Biochemist: The target is a GntR family transcriptional regulator from Actinomycetes.

Target sequence: MSSPDVVVRLDPGAPEPPYEQVREAVRAQVDDGTLRPGTRLPPVRRLAETLGLAPGTVARAYKELEALGLIETRGRAGSVVTGGGVERAAREAATTYVGQARGLGLADDEVLELVRRTLRG

Starting nanobody: EVQLVESGGGVVQPGGSLRLSCAASGFTLSDYAMYWYRQAAGIERELIAYIERSGSTTYVDSVKGRFTISRDNSENTMYLQMNSLRAEDTGLYYCARNRGPPNLVVIGANAKYHWGQGTLVTVSS

This is the structural model for those sequences.
């Protein structure tokens, strides 16, 4: 399955400045699930060049998205969509399941196989 | 080098149909979002539709239900099927690809694209 495209639409007639438009475009796509955790955003400079914006404008938008917990910067990997609450909740659910299954006496391979069967059925 | 060549334009009556082609060379068409723009005399080019790498398509309201984007990856070609044509559809039709990375759809007055030369569509009675 291909990674989804990141869609950025700028309207020069809109009252919002360009950095807000970039921030909102990305935020909305994260919130509606179009951009999933792990999705890599375009590098700041490449997006800015493609949109005809100064790099600082896109950098500001990315900084604000990071402050909202929606993306994080991972050095050379660039900016990546985080799960925010979803990734944390999924880890907590997995921890809870493993604990309960071990409490019932399942071995590690049985814990894994039950998950596989549940996904199939 | 990136090249886009449109074809299939012509003269049709209102209510008629045309299929435009956009042959791509210098890149794999399915690796990029692709766009159709049109330009009527005396106005700026306007976006009419685009197709994402996934195959998802988006159309402006004035062409929804009448125009359909498709692509044939084996021919490295995108198509625009235009049905129920109206006089207001007259113009030069361009295909385009952004100049940025493959995973990006950009739309805006300053967006940077590779353009074809255009193909003329005239809808007249």
């Amino acid at each position: 399955m291909s990674s989804p495209d990141v869609v950025v639409r700028l309207d020069p007639g809109a009252p919002e400045p360009p950095y807000e438009q970039v921030r909102e475009a990305v935020r909305a796509q994260v919130d509606d699930g179009t951009l999933r955790p792990g999705t890599r955003l375009p590098p700041v400079r490449r997006l800015a060049e493609t949109l005809g914006l100064a790099p600082g404008t896109v950098a500001r938008a990315y900084k604000e998205l990071e402050a909202l917990g929606l993306i994080e910067t991972r050095g050379r990997a660039g900016s990546v969509v985080t799960g925010g609450g979803v990734e944390r909740a999924a880890r907590e659910a997995a921890t809870t399941y493993v604990g309960q299954a071990r409490g019932l006496g399942l071995a590690d391979d049985e814990v894994l196989e039950l998950v596989r069967r549940t996904l199939r059925g | 080098e990136v090249q886009l060549v449109e074809s299939g334009g012509g003269v049709v009556q209102p209510g008629g149909s045309l299929r435009l082609s956009c042959a791509a060379s210098g890149f794999t068409l399915s690796d990029y979002a692709m766009y159709w723009y049109r330009q009527a005399a005396g106005i700026e080019r306007e976006l009419i539709a685009y197709i994402e790498r996934s195959g998802s398509t988006t159309y402006v309201d004035s062409v929804k239900g009448r125009f359909t984007i498709s692509r044939d990856n084996s021919e490295n070609t995108m198509y625009l099927q235009m049905n129920s044509l109206r006089a207001e559809d007259t113009g030069l039709y361009y295909c385009a690809r952004n100049r940025g990375p493959p995973n990006l759809v950009v739309i805006g007055a300053n967006a940077k694209y590779h353009w074809g030369q255009g193909t003329l569509v005239t809808v007249s009675s």

All structures and outcomes here are computed predictions, untested by experiment.

The first trial is p.Val105Thr. The binder's Val105, in CDR3, rests against target Asp5 and Val7 and forms backbone hydrogen bonds with Val6 and Val8. What happens?

Structural biologist: Computed binding goes down, and the complex cannot be modelled reliably. Threonine keeps valine's shape, so its hydroxyl probably suits the target's nonpolar Val7 less well than a methyl does.

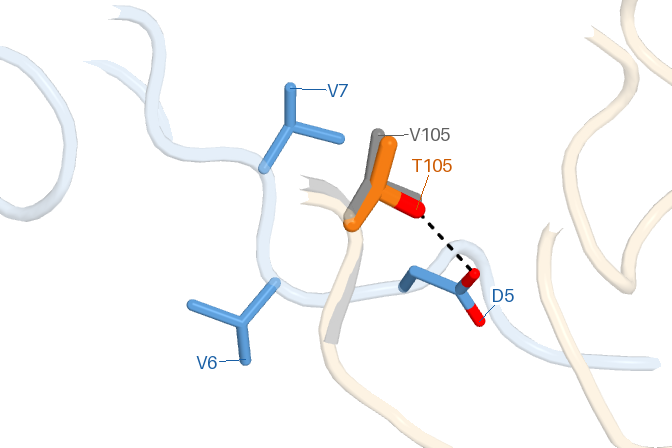
Replacement p.Val105Thr beside target Asp5, Val6 and Val7, with the old side chain gray, the new one orange and target residues blue. Here and below, any dashes link polar atoms that lie close in one sampled model; the description keeps to bonds found in a majority of the models.

Biochemist: What about p.Tyr50Arg, in CDR2? The tyrosine only grazes target Val7.

Structural biologist: It ranks far lower than the start, with no dependable placement. That faint contact hardly explains the drop; perhaps the ring supports the binder's own loops.

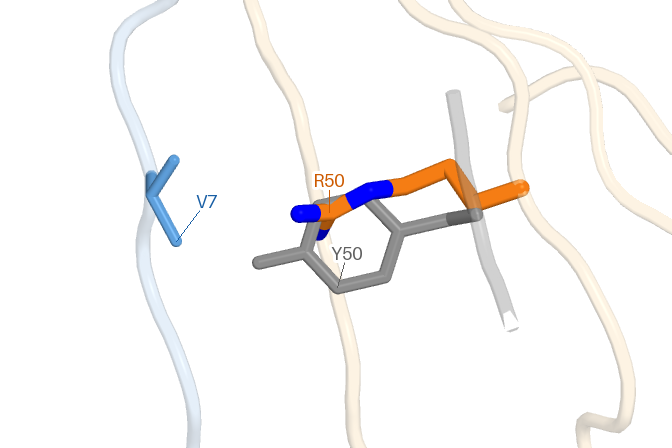
Replacement p.Tyr50Arg beside target Val7.

Biochemist: Next, p.Gly100Lys with p.Ile107Arg. The glycine skims target Arg46 and Thr50; the isoleucine lies against target Arg9 and pairs its backbone with Val8 and Leu10.

Structural biologist: The pair badly underperforms in silico, leaving the new contacts uncertain. Arginine may repel the target's Arg9, though the lysine could also contribute.

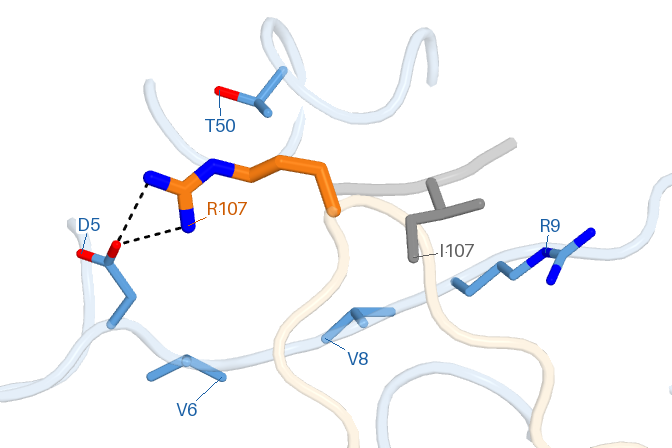
Replacement p.Ile107Arg with target residues including Val8 and Arg9.

Biochemist: And p.Val106Gly with p.Gly108Leu? The valine nestles against target Thr50 and Leu51, while the glycine just reaches target Leu10.

Structural biologist: Computed binding falls steeply, and no trustworthy arrangement emerges. One replacement removes a hydrophobic side chain and the other adds bulk where room may be scarce. Either could be responsible.

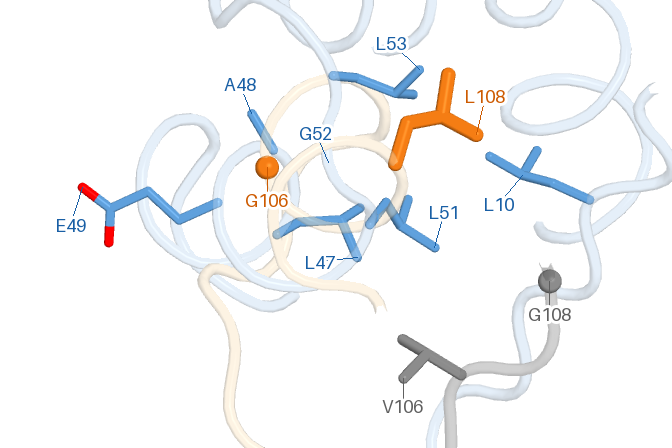
Replacements p.Val106Gly and p.Gly108Leu laid onto the earlier design's pose, near target Leu10 and Leu51.

Biochemist: How does p.Pro101Glu fare? The proline leans on target Arg46.

Structural biologist: It ranks lower, with its position on the target unresolved. Glutamate could in principle pair with arginine, but proline's packing or rigidity seems more valuable.

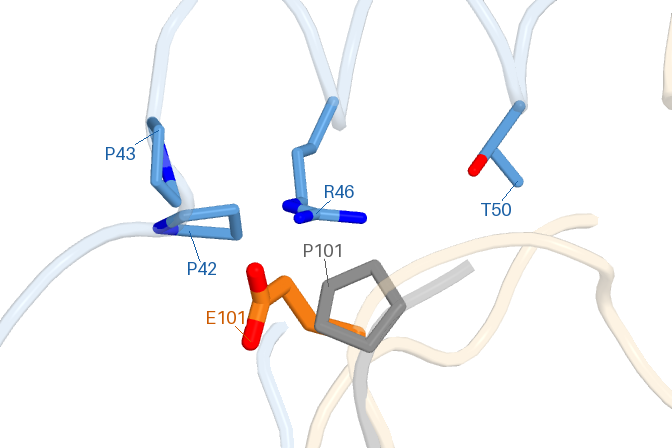
Replacement p.Pro101Glu near target Pro42, Pro43, Arg46 and Thr50.

Biochemist: Now p.Arg53Lys with p.Arg99Gly. The binder's Arg53 meets target Asp5 through packing, a salt bridge and a backbone hydrogen bond, and also bonds to the backbone of Ser3. The binder's Arg99 brushes target Arg46 and Thr50.

Structural biologist: Together they are predicted to diminish binding, and the geometry is uncertain. Lysine keeps the charge but may not reproduce arginine's hydrogen bonding, although this trial cannot separate the replacements.

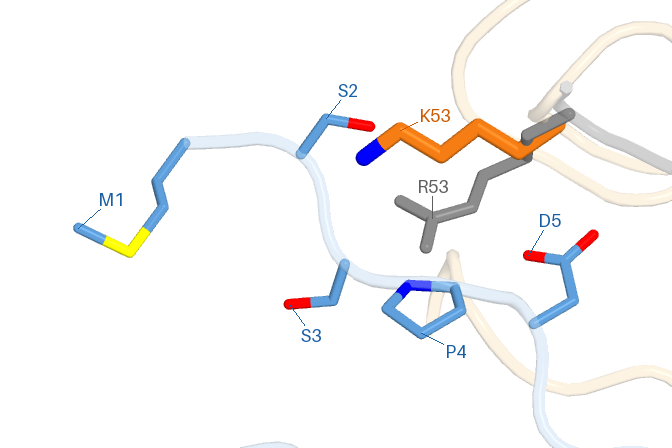
Replacement p.Arg53Lys beside target Met1 through Asp5.

Biochemist: What of p.Val105Ile with p.Ile107Leu? The old side chains cover target Asp5, Val7 and Arg9.

Structural biologist: This variant underperforms in silico and lacks a reliable pose. Both residues stay hydrophobic, which suggests that exact shape matters at one position or both.

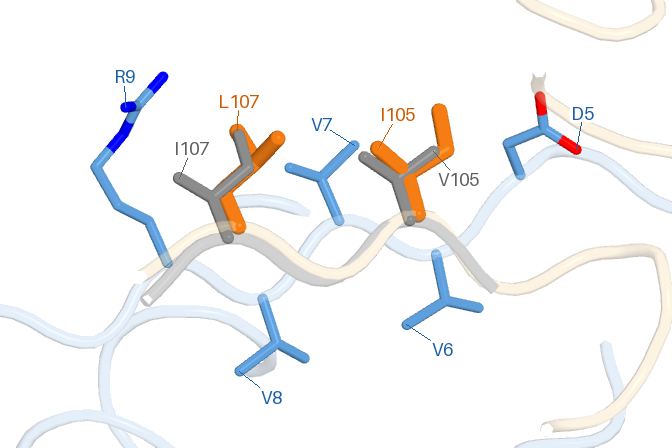
Replacements p.Val105Ile and p.Ile107Leu along target Asp5 through Arg9.

Biochemist: Then p.Arg53His with p.Pro101Ser, where arginine holds target Ser3 and Asp5, and proline touches target Arg46?

Structural biologist: Computed binding goes down sharply, and the contacts cannot be assigned. Mostly neutral histidine probably gives up the salt bridge, while serine may loosen CDR3; their shares are unknown.

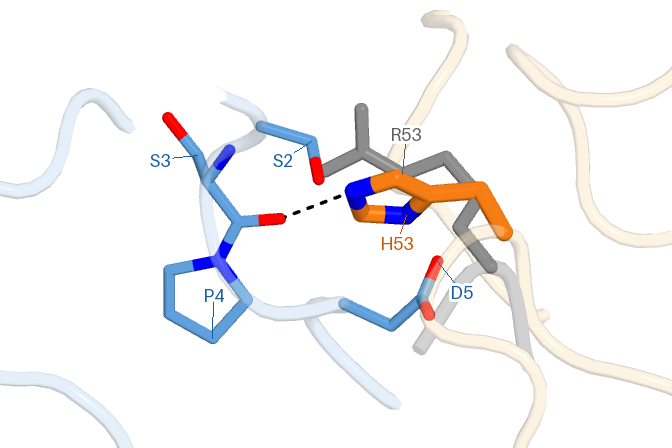
Replacement p.Arg53His beside target Ser2 through Asp5.

Biochemist: How about p.Val106Leu, at the contact with target Thr50 and Leu51?

Structural biologist: It ranks lower, without a convincing placement. Leucine is longer and branches farther out, so it may fit this helical surface poorly.

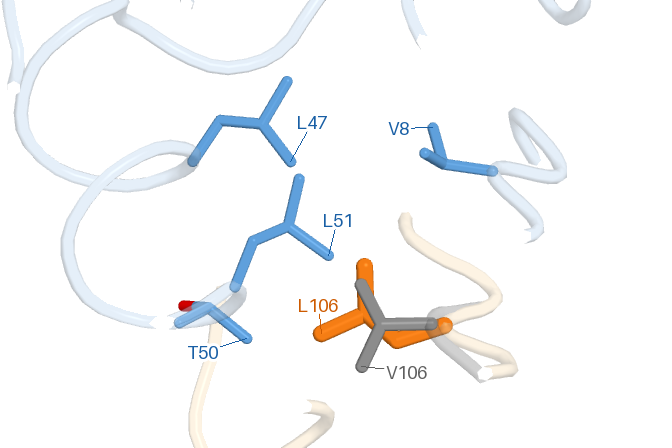
Replacement p.Val106Leu among target Val8, Leu47, Thr50 and Leu51.

Biochemist: And p.Ile107Phe, changing the isoleucine that lies against target Arg9?

Structural biologist: That is predicted to diminish binding, and the interface becomes uncertain. Isoleucine's beta branching favors an extended backbone, so it may support strand pairing better than the bulkier phenylalanine.

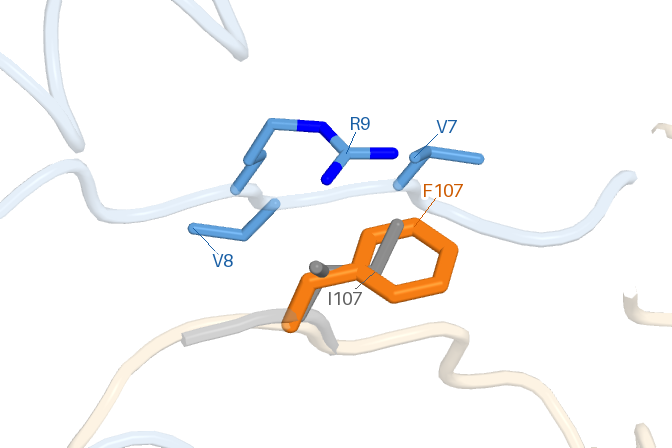
Replacement p.Ile107Phe beside target Val7, Val8 and Arg9.

Biochemist: Next come p.Leu104His and p.Val105Ile. The leucine sits among target Val6, Pro42, Leu47 and Thr50, and the valine against target Asp5 and Val7.

Structural biologist: They rank far below the start, which is still the running best. No dependable complex is predicted. Polar histidine plausibly suits that largely hydrophobic patch poorly, but the isoleucine may share the blame.

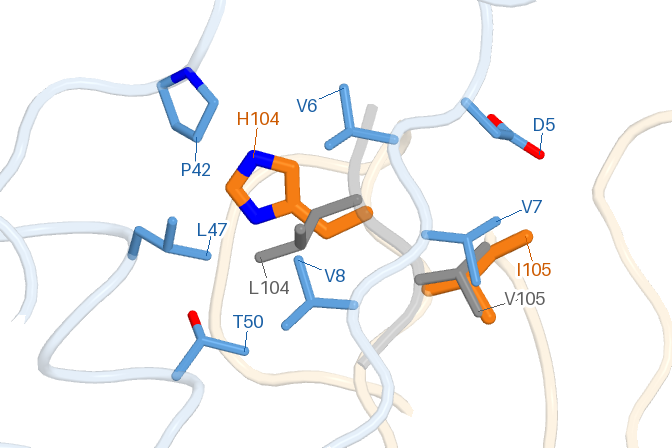
Replacements p.Leu104His and p.Val105Ile near target Val6, Val7, Pro42 and Leu47.

Biochemist: What does p.Asn103Gly do? The asparagine pairs its backbone with target Val6 and hydrogen-bonds to the backbone of target Arg40.

Structural biologist: Computed binding goes up, making this the running best. Glycine keeps the Val6 bond and loses the Arg40 one, while the binder's Glu52 now presses against target Asp5, a like charge. Those contacts don't explain the gain; glycine may let the loop turn with less strain.

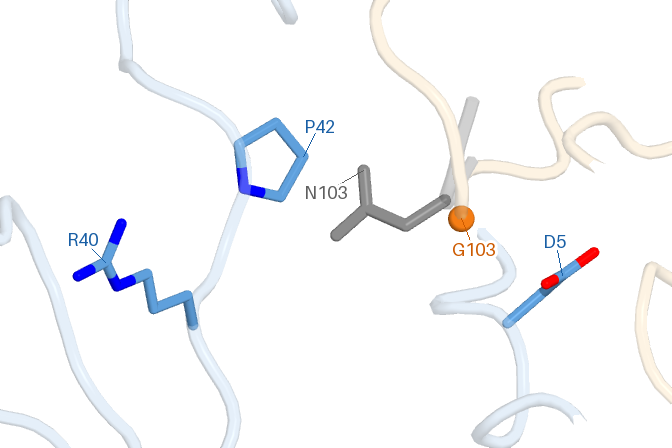
Replacement p.Asn103Gly near target Asp5, Arg40 and Pro42.

Biochemist: On that background, what about p.Val106Ile, again facing target Thr50 and Leu51?

Structural biologist: It underperforms heavily in silico, with no reliable arrangement. Since leucine also ranks lower here, the site seems to have little room for anything larger than valine.

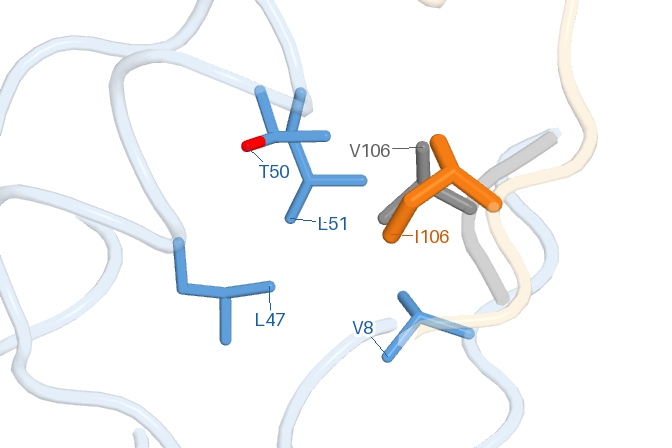
Replacement p.Val106Ile among target Val8, Leu47, Thr50 and Leu51.

Biochemist: And p.Pro101Gln, at the contact with target Arg46?

Structural biologist: Computed binding drops far below the running best, and the pose is doubtful. Neutral glutamine and charged glutamate both lose out, pointing to the missing proline ring as the likely cause.

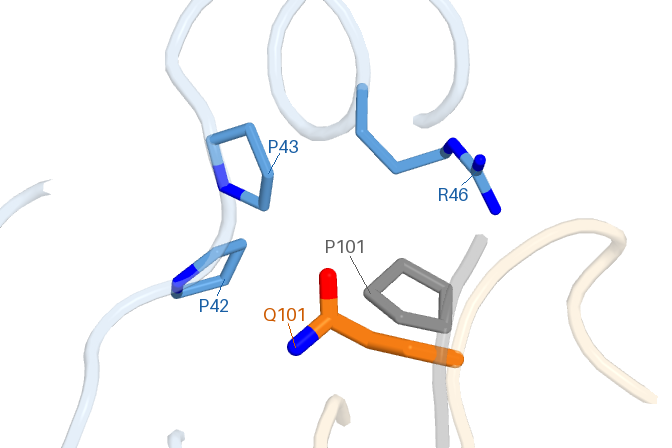
Replacement p.Pro101Gln near target Pro42, Pro43 and Arg46.

Biochemist: How does p.Ala109Pro fare? The alanine scarcely reaches target Pro12.

Structural biologist: It is predicted to boost binding and is carried forward. The new proline settles against Pro12, probably adding nonpolar contact and perhaps stiffening the loop just beyond the paired strand.

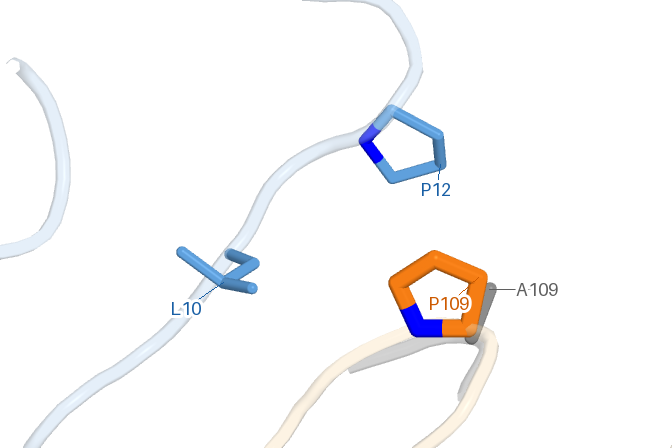
Replacement p.Ala109Pro beside target Leu10 and Pro12.

Biochemist: What about p.Arg99Gly alone? The arginine lightly touches target Arg46 and Thr50.

Structural biologist: Computed binding is essentially unchanged, so the running best keeps arginine. Glycine still grazes Thr50, though the binder's Asn98 stops packing there. This side chain looks dispensable, which suggests p.Arg53Lys drove the earlier paired loss, albeit on a different background.

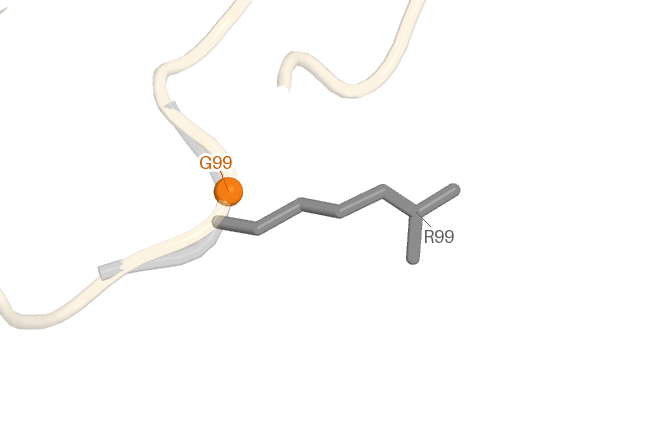
Replacement p.Arg99Gly, with no target residue close enough to draw.

Biochemist: Now p.Gly103Gln with p.Val105Asn. Both old residues bond to the backbone of target Val6; the valine also bonds to Val8 and covers Asp5 and Val7.

Structural biologist: The pair ranks far lower. Yet those contacts persist, and glutamine restores the bond to target Arg40. The binder's Arg53 trades its backbone hydrogen bond to target Asp5 for a bond to the backbone of Pro4. The contacts hardly explain so large a loss. Burying polar asparagine against Val7, losing glycine's flexibility, or both may be costly.

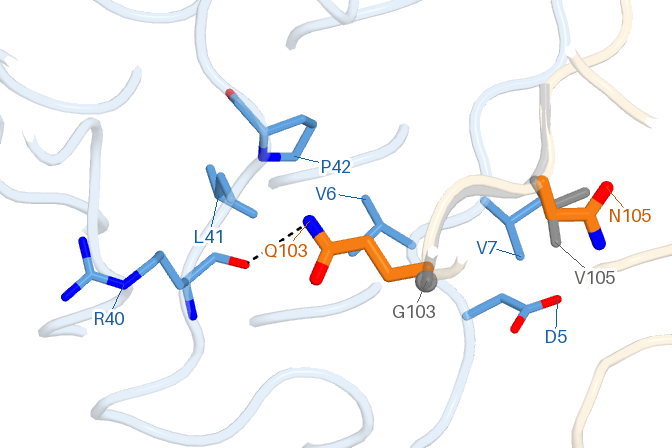
Replacements p.Gly103Gln and p.Val105Asn near target Asp5, Val6, Val7 and Arg40.

Biochemist: And p.Ser54His with p.Leu104Ile? The serine skims target Ser2; the leucine contacts target Val6, Pro42, Leu47 and Thr50.

Structural biologist: This variant outperforms the running best in silico and takes its place. Histidine rests on target Pro4, while isoleucine keeps only the packing with Pro42 and Thr50. The new ring contact may help, as may isoleucine's preference for strands, but neither replacement is isolated.

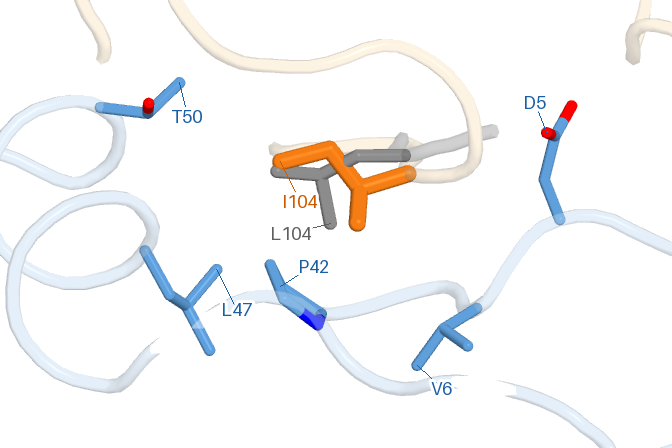
Replacement p.Leu104Ile among target Val6, Pro42, Leu47 and Thr50.

Biochemist: Which design is best overall?

Structural biologist: The one carrying p.Ser54His, p.Asn103Gly, p.Leu104Ile and p.Ala109Pro. It ranks far higher than the start, and its interface is predicted with confidence.

Final sequence: EVQLVESGGGVVQPGGSLRLSCAASGFTLSDYAMYWYRQAAGIERELIAYIERHGSTTYVDSVKGRFTISRDNSENTMYLQMNSLRAEDTGLYYCARNRGPPGIVVIGPNAKYHWGQGTLVTVSS

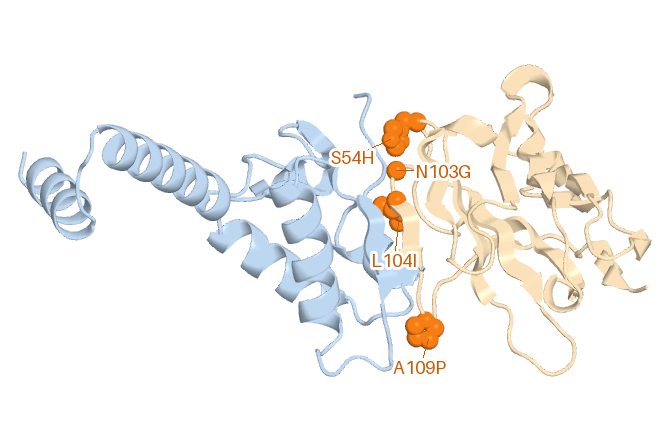
The whole final complex, target pale blue and binder pale orange, with side chains that differ from the start as orange spheres.

Biochemist: So what does this target want from a binder?

Structural biologist: The predictions favor a CDR3 that pairs as a strand with target Val6, Val8 and Leu10, through the backbones of binder positions 103, 105 and 107. They favor glycine at 103, then closely fitted hydrophobic side chains: isoleucine or leucine at 104, valine at 105 and 106, and isoleucine at 107. Positions 104 and 106 face the target's helix around Thr50.

Prolines at binder positions 101 and 109 flank this stretch, meeting target Arg46 and Pro12. In CDR2, arginine at 53 is preferred for target Asp5, and histidine at 54 is supported only in combination with isoleucine at 104.

The predictions argue against polar residues at 105, extra bulk at 106, phenylalanine at 107, arginine at 50 and giving up the binder's Pro101. On evidence from paired replacements alone, they also disfavor histidine at 104, arginine at 107 and changing the binder's Arg53.